# A minibinder on the strands of an M23 peptidase domain

A histidine sat on one of the target's strands, where a hydrophobic patch met a cluster of charged side chains. The target was a peptidase M23 domain-containing protein from Duncaniella dubosii, and its partner was a 74-residue minibinder.

Target sequence: MASAKATTHKAASTDADALSGSFASNKGKLLFPVNGKYKIVRPFGRQPHPTLRHVETDNSGIDIEVAPGSTARSIFAGTVSAIFKQDGFNSIVMIRHGRYISIYAGLGSVSVRSGDYVKAGHTLGIIHSDPDDSDRTILHFEIRNERQKLNPSQWVR

Starting binder: QVIDDEEEFEELIEILIEIMIQAKGGSSVKDTMKELEKALKKFRRKYRKKRKKKKGKEEEEEEEEEEEEEEEEE

This is the structural model for those sequences.
């Protein structure tokens, strides 16, 4: 039956398209990637460096300061599509939401595996606290539409 | 400088993004994925060397050759 093969492929494509559309229709309403009190310490885009005059930063996402021990969580339903780990490097988790990608960097430990399906609010790991900087705890968070960088503050609540 | 760390992070993110996009792209992606994995391996090696090289100059005689990839041709 030729229709059985088409049905399987069509269902997978339809699910990805639906997830992309659902993500887009939730612009400004997506779950924030951390729980509890937070402070955005570096906003999206080009900004003057906070301490060095004549130096600009160009943030591909936002940097969010939280209390030590805080966790990162998925902002929406999706699939864990990439995890980067290396000794001495704070880990990175990437989640695909159809055509959109959310990126969670600065993790001291990761509690998901590549290929996992997650719901909004699913814990991804514990954000690293820097013992050499008063246990400062900062998540670097990005949202992309494929390769296009998006301003996360316009997407999350 | 501080900017160098940001540039290195951005390079890594771009490699990872391309891996994810190419993994979605279909059956003829295998060679591209192999190149991306090599780029990632190179990034990991460069990062390790930079961390060892915090101060002072280190003699750079350590060249880890790529794993035997030129000996397997078809």

Every structure and outcome you will meet here was computed, and none rests on a measured affinity.

At the start, the binder's first helix lay across the target's Ile92, Met94 and His140, while its second helix leaned on the target's Phe84. Each trial made one or more replacements in the best design so far, which we will call the incumbent.

## The first helix and its charged flank

Trial 1 was E10L/I21D. Binder Glu10 had a hydrogen bond to target Ser60 and salt bridges to Arg144 and Lys149, while binder Ile21 rested against target Glu146 and Arg147. The change badly hurt predicted binding and was dropped. No reliable pose emerged, so contacts could not explain the loss, and neither replacement could be blamed alone.

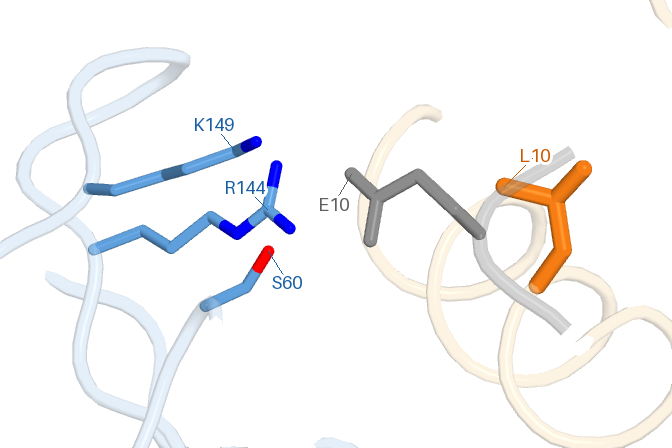
E10L laid onto the earlier pose, with the old side chain gray, the new one orange, and target Ser60, Arg144 and Lys149 blue. In every panel, a dashed line is a polar contact in that particular model; the discussion ignores those that don't recur across predictions.

Trial 2 was L12K/E14F/E18M. Binder Leu12 had nestled among target Phe84, Phe89 and Ile92, and the two glutamates had paired with target Arg144 and Arg147. Predicted binding went far down against the incumbent. The variant could not be placed with confidence, perhaps because it brought a charge onto a greasy surface while also giving up salt bridges.

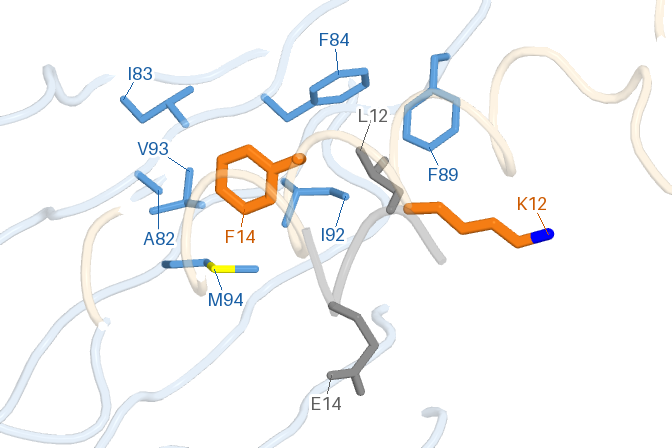
L12K/E14F laid onto the earlier pose, with target Phe84, Phe89, Ile92 and Met94.

Trial 3, E10D, shortened the binder glutamate that reached target Ser60, Arg144 and Lys149. When it went in, predicted affinity fell. The aspartate only grazed Ser60, the pose moved, and binder Leu12 lost target Phe89. Since the charge was unchanged, shorter reach or aspartate's poorer fit in a helix was the likelier cause.

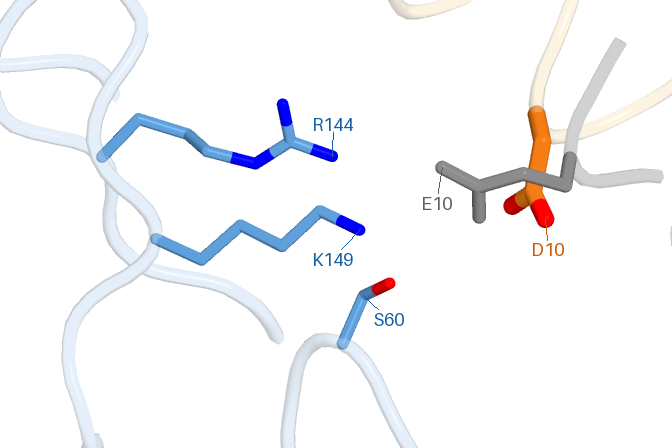
E10D with target Ser60, Arg144 and Lys149.

Trial 4, E18R, reversed the charge of the binder residue paired with target Arg147. According to the structural model, this sharply decreased binding, and the starting design remained the incumbent. There was no trustworthy pose to inspect, but trading a salt bridge for repulsion between arginines was a plausible reason.

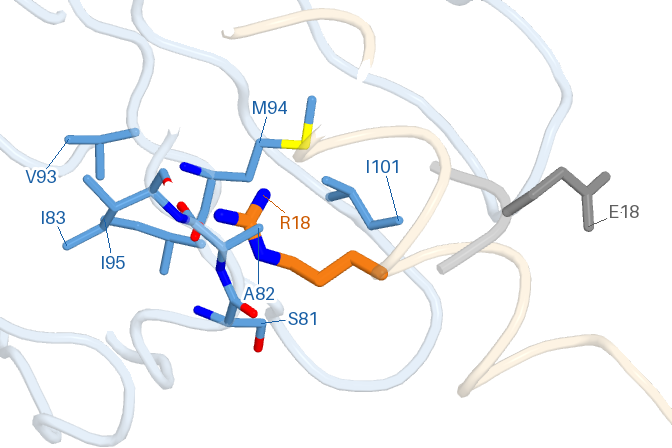
E18R laid onto the earlier pose, with target Ser81, Ala82, Met94 and Ile101.

## Around the target's His140 and Phe89

Trial 5, E6R, reversed a charge in the binder's opening loop, where Glu6 had formed a salt bridge with target Arg42. The prediction flagged a possible affinity gain, and E6R was carried forward. In a shifted pose, Arg6 paired with target Asp63, hydrogen-bonded to Asn59 and His140, and lay against Phe89. The long side chain apparently found enough new partners to offset sitting near the positive Arg42.

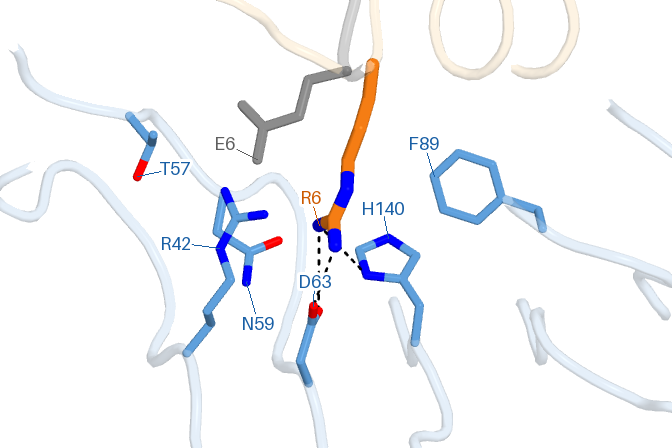
E6R with target Arg42, Asn59, Asp63, Phe89 and His140.

Trial 6, F9L, removed a binder ring that touched target Gln86, Phe89, Ile92, Ala105 and His140. Carrying it, the binder was expected to attach less firmly, so Phe9 stayed. Leucine kept the last three partners but missed Gln86 and Phe89, and as the pose moved, binder Arg6 also lost Phe89. A broad ring probably filled this pocket better.

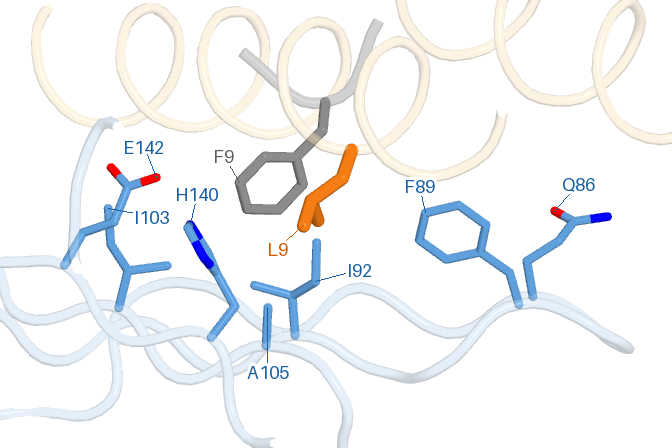
F9L with target Gln86, Phe89, Ile92, Ala105 and His140.

Trial 7 was D5E/R44I. Binder Asp5 had a salt bridge to target Arg42, while binder Arg44 by then only brushed target Phe84 and Lys85. The change severely hurt modelled binding and was discarded. Glu5 found no steady partner. Ile44 met target Phe84, Gln86 and Phe89, but the binder shifted and its Arg6 left Phe89. The new hydrophobic contact seemingly did not repay those losses, though the two replacements were not tested apart.

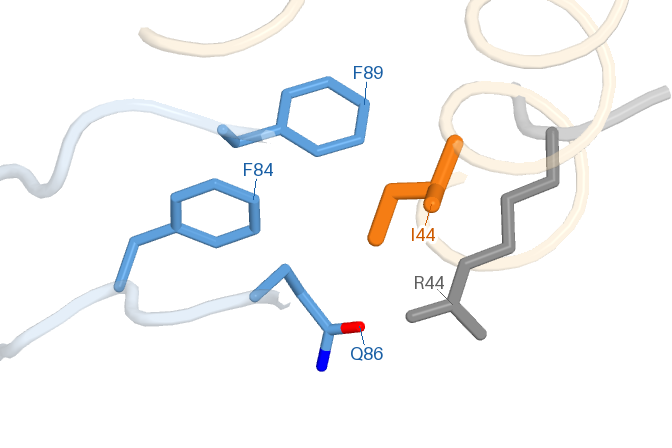
R44I with target Phe84, Gln86 and Phe89, the old binder laid onto the new pose.

Trial 8, R6T, replaced the binder arginine that engaged target Asn59, Asp63, Phe89 and His140. With threonine there, computed binding was far below the incumbent's. Thr6 merely skimmed target Arg42, the pose changed, and binder Met33 came off target Ser114 and Gly115. Threonine was presumably too short to reach what arginine had.

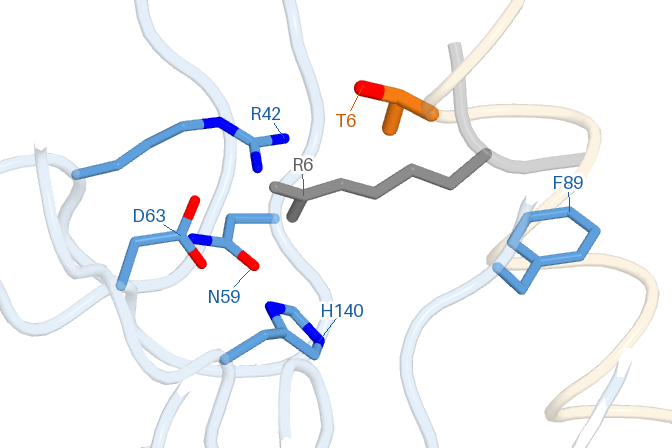
R6T with target Arg42, Asn59, Asp63, Phe89 and His140.

## Both helices on the hydrophobic patch

Trial 9 was L16V/L36I/L40V. Binder Leu16 had touched target Phe84 and Met94, binder Leu36 had just grazed target Ser81, and binder Leu40 had leaned on Phe84. When all three went in, predicted affinity rose, and this became the incumbent. The valines kept their predecessors' partners, and Ile36 settled on target Ala82. Nearby, binder Ile13 gained Phe84 and binder Ile17 gained Met94. The branched side chains may have let the helices seat more snugly, but the credit belonged to the set.

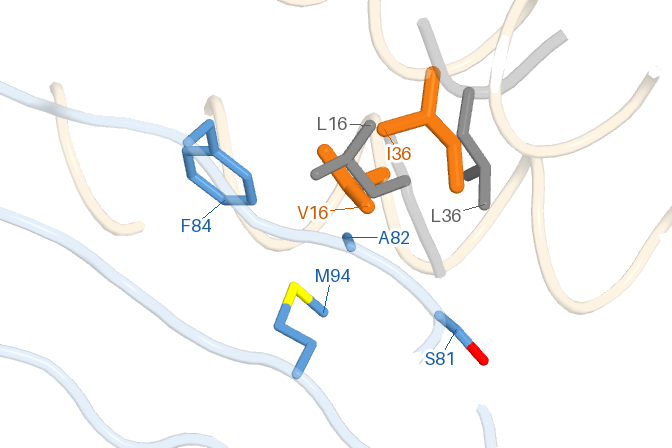
L16V/L36I with target Ser81, Ala82, Phe84 and Met94.

Trial 10 was F9Y/R44H. Binder Phe9 occupied the pocket beside target His140, and binder Arg44 now lay against target Lys85, hydrogen-bonded to its backbone. In the structural model, the pair increased binding, and both were kept. Tyr9 preserved the ring's contacts and added a hydrogen bond to target Glu142. His44 retained the backbone bond and added one to target Gln86. Either new bond could have contributed, and tyrosine looked well suited to a greasy pocket with an acid at its edge.

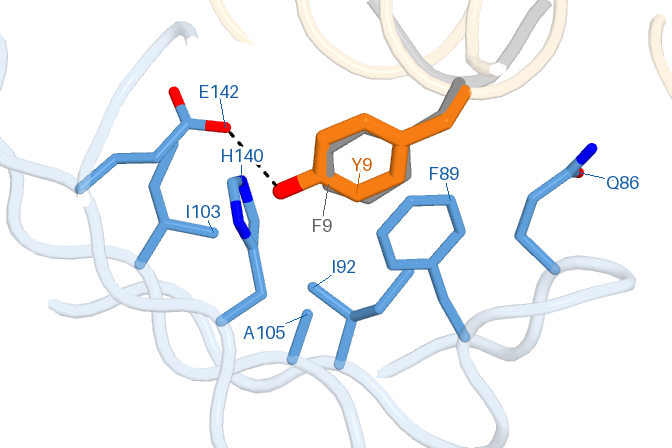
F9Y with target Phe89, Ile92, His140 and Glu142.

## The polar rim and the opening loop

Trial 11 was Y9F/E10R/K24R. Binder Tyr9 had bonded to target Glu142, and binder Glu10 to target Ser60, Arg144 and Lys149. Binder Lys24 had paired with target Glu146, close to Arg99. The prediction flagged this as possibly making no difference to affinity, so the incumbent stayed.

Phe9 kept the ring contacts without the hydrogen bond. Arg10 only brushed Ser60 and Lys149, and Arg24 scarcely met target Arg96. The lost polar bonds therefore seemed dispensable in this combination, perhaps because repulsion between binder Glu10 and target Glu142 disappeared with them.

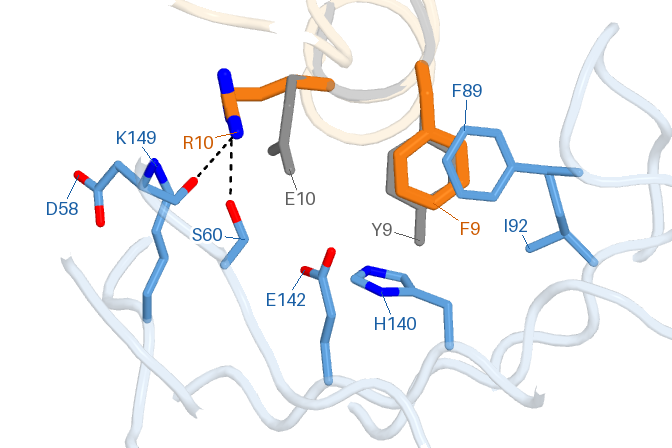
Y9F/E10R with target Ser60, Phe89, His140, Glu142 and Lys149.

Trial 12 was R6H/M33Q/F43Q. Binder Arg6 had its network around target Asp63 and Phe89, binder Met33 covered target Ser114 and Gly115, and binder Phe43 lightly touched target Gln86. Carrying these, the binder was predicted to attach much less firmly, and they were set aside.

His6 only grazed target Arg42, Gln33 hydrogen-bonded to target Ser114 and the Ile83 backbone, and Gln43 remained marginal. The pose shifted, and the opening loop lost its backbone bonds to target Glu56. Given R6T, lost reach at position 6 was the leading suspect, although this trial did not isolate it.

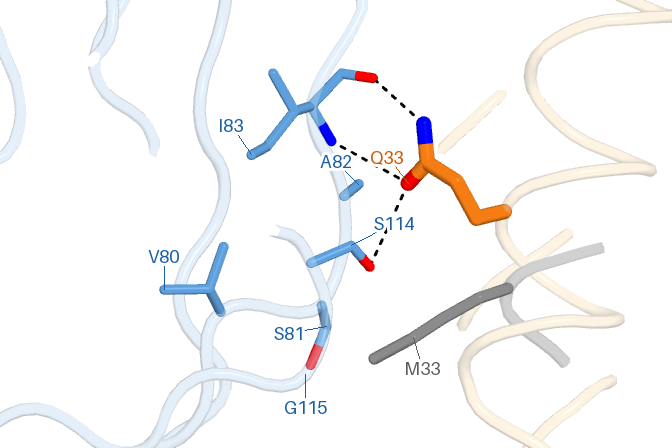
M33Q with target Ile83, Ser114 and Gly115.

Trial 13 was Q1D/R6Y/E8Q. Besides that same arginine, it replaced binder Gln1, bonded backbone to backbone with target Glu56, and binder Glu8, hydrogen-bonded to target Gln86 near Asp87. The change was about neutral for predicted binding and was not adopted.

Asp1 had no stable contact and the loop lost its hold on Glu56, while Gln8 kept the Gln86 bond. Tyr6 gave up arginine's polar bonds but still lay against target Phe89. Reaching that ring may have mattered more than carrying a positive charge, though relief of repulsion at position 8 could have masked a cost.

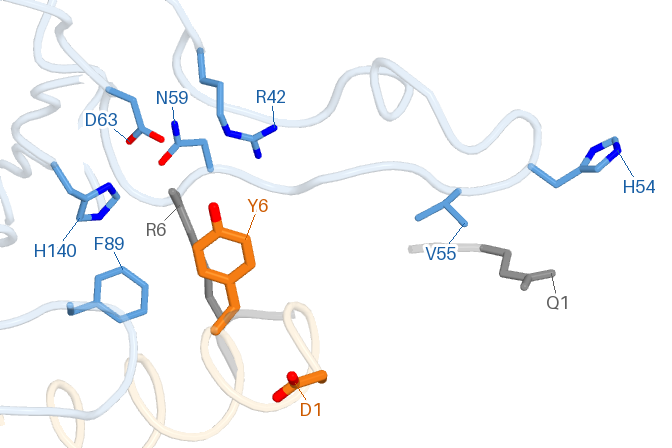
Q1D/R6Y with target Arg42, Val55, Asp63, Phe89 and His140.

Trial 14 was R6H/Y9H/V40Y. Binder Arg6 and Tyr9 had both contacted target Phe89 and His140, and binder Val40 had rested on target Phe84. On this variant, modelled binding was far down against the incumbent. His6 touched only His140 and His9 only target Ile92, while Tyr40 kept Phe84 and bonded to the backbone of target Lys85. Neither histidine reached Phe89, which plausibly contributed, although the bulky tyrosine could not be cleared.

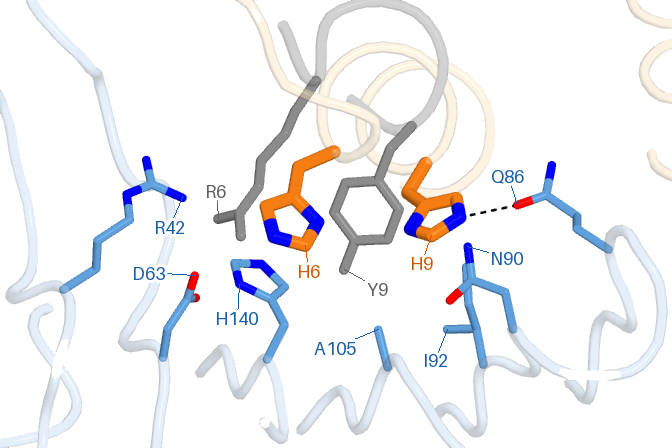
R6H/Y9H with target Asp63, Gln86, Ile92, Ala105 and His140.

## The edges of the interface and beyond

Trial 15, Q22E, put an acid where binder Gln22 had faintly touched target Arg147. When it went in, predicted affinity held, and so did the incumbent. Glu22 made no lasting contact, though binder Glu18 gained some contact with Arg147. A nearby opposite charge was apparently not enough to create a salt bridge.

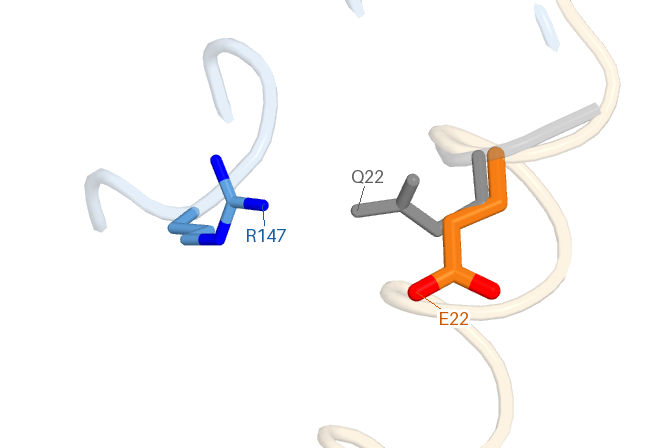
Q22E with target Arg147.

Trial 16 was E8K/F43V. Binder Glu8 had hydrogen-bonded to target Gln86, which binder Phe43 also grazed. According to the model, the pair decreased binding, and it was dropped. Lys8 lay against Gln86 without the bond, Val43 had no steady partner, and the opening loop lost contacts with target Val55 and Glu56. The missing hydrogen bond may have mattered, but so may the missing ring.

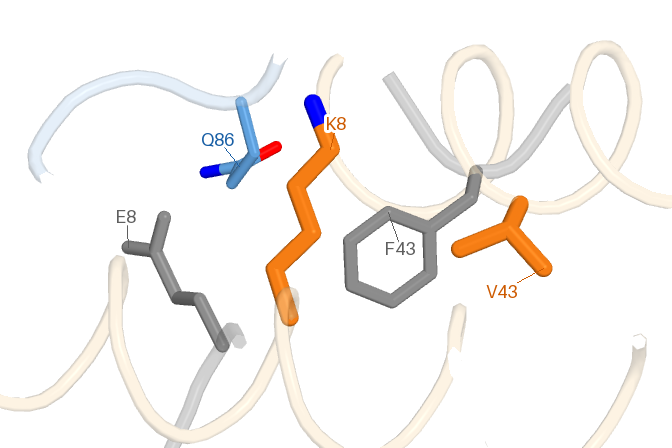
E8K/F43V with target Gln86.

Trial 17, E74Q, neutralized the side chain at the binder's tail end, which had no regular contact with the target. The prediction flagged little or no effect on affinity, and the incumbent stood. Gln74 found no partner either, presumably lying too far away to matter.

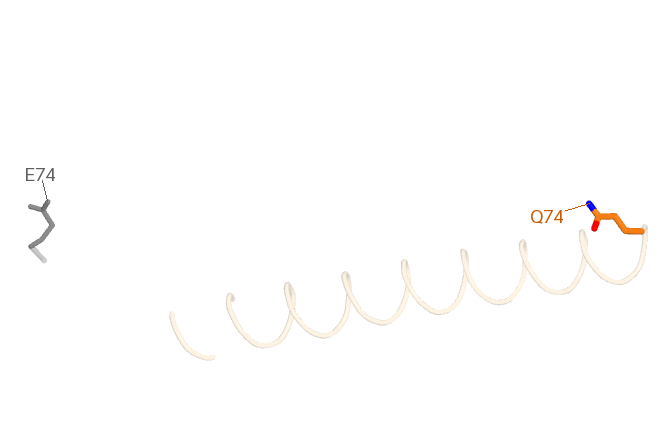
E74Q with the old binder laid onto the new pose and no target residue near enough to draw.

## The interface as a whole

The best design overall came from trial 10 and carried E6R/F9Y/L16V/L36I/L40V/R44H. Its predicted binding was far better than the starting design's, and its interface was modelled with confidence.

Final binder: QVIDDREEYEELIEIVIEIMIQAKGGSSVKDTMKEIEKAVKKFHRKYRKKRKKKKGKEEEEEEEEEEEEEEEEE

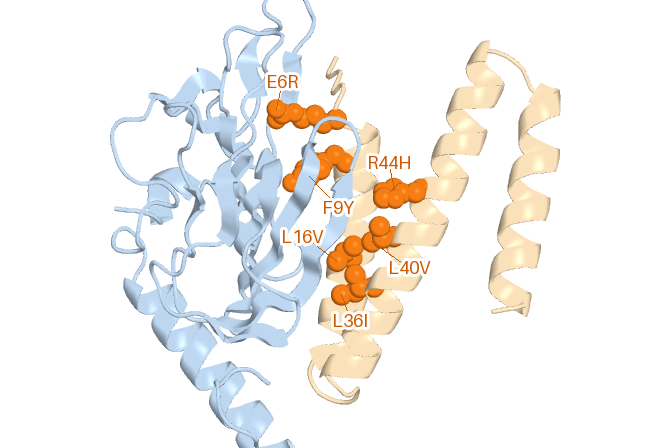
The final complex, with the target pale blue, the binder pale orange and the side chains that differ from the start as orange spheres.

So what did this target want? Around its Phe89 and His140, the predictions favored large side chains at binder positions 6 and 9. Position 6 suited arginine, which also reached target Asn59 and Asp63, while tyrosine was tolerated in one combination. Position 9 suited tyrosine or phenylalanine.

Across target Ala82, Phe84, Met94 and Ile101, the favored design presented a hydrophobic face from binder positions 12, 13, 16, 17, 20, 36 and 40, with valine or isoleucine at 16, 36 and 40 preferred as a group. At the rim, it kept an acid at binder position 18 for target Arg147, and hydrogen-bonding side chains at 8 and 44 for target Gln86.

The predictions argued against threonine at binder position 6, leucine at 9, aspartate at 10 and arginine at 18, and less conclusively against histidine at 6 or 9 and lysine at 12. Changing charge at the outlying positions 22 and 74 brought no predicted benefit.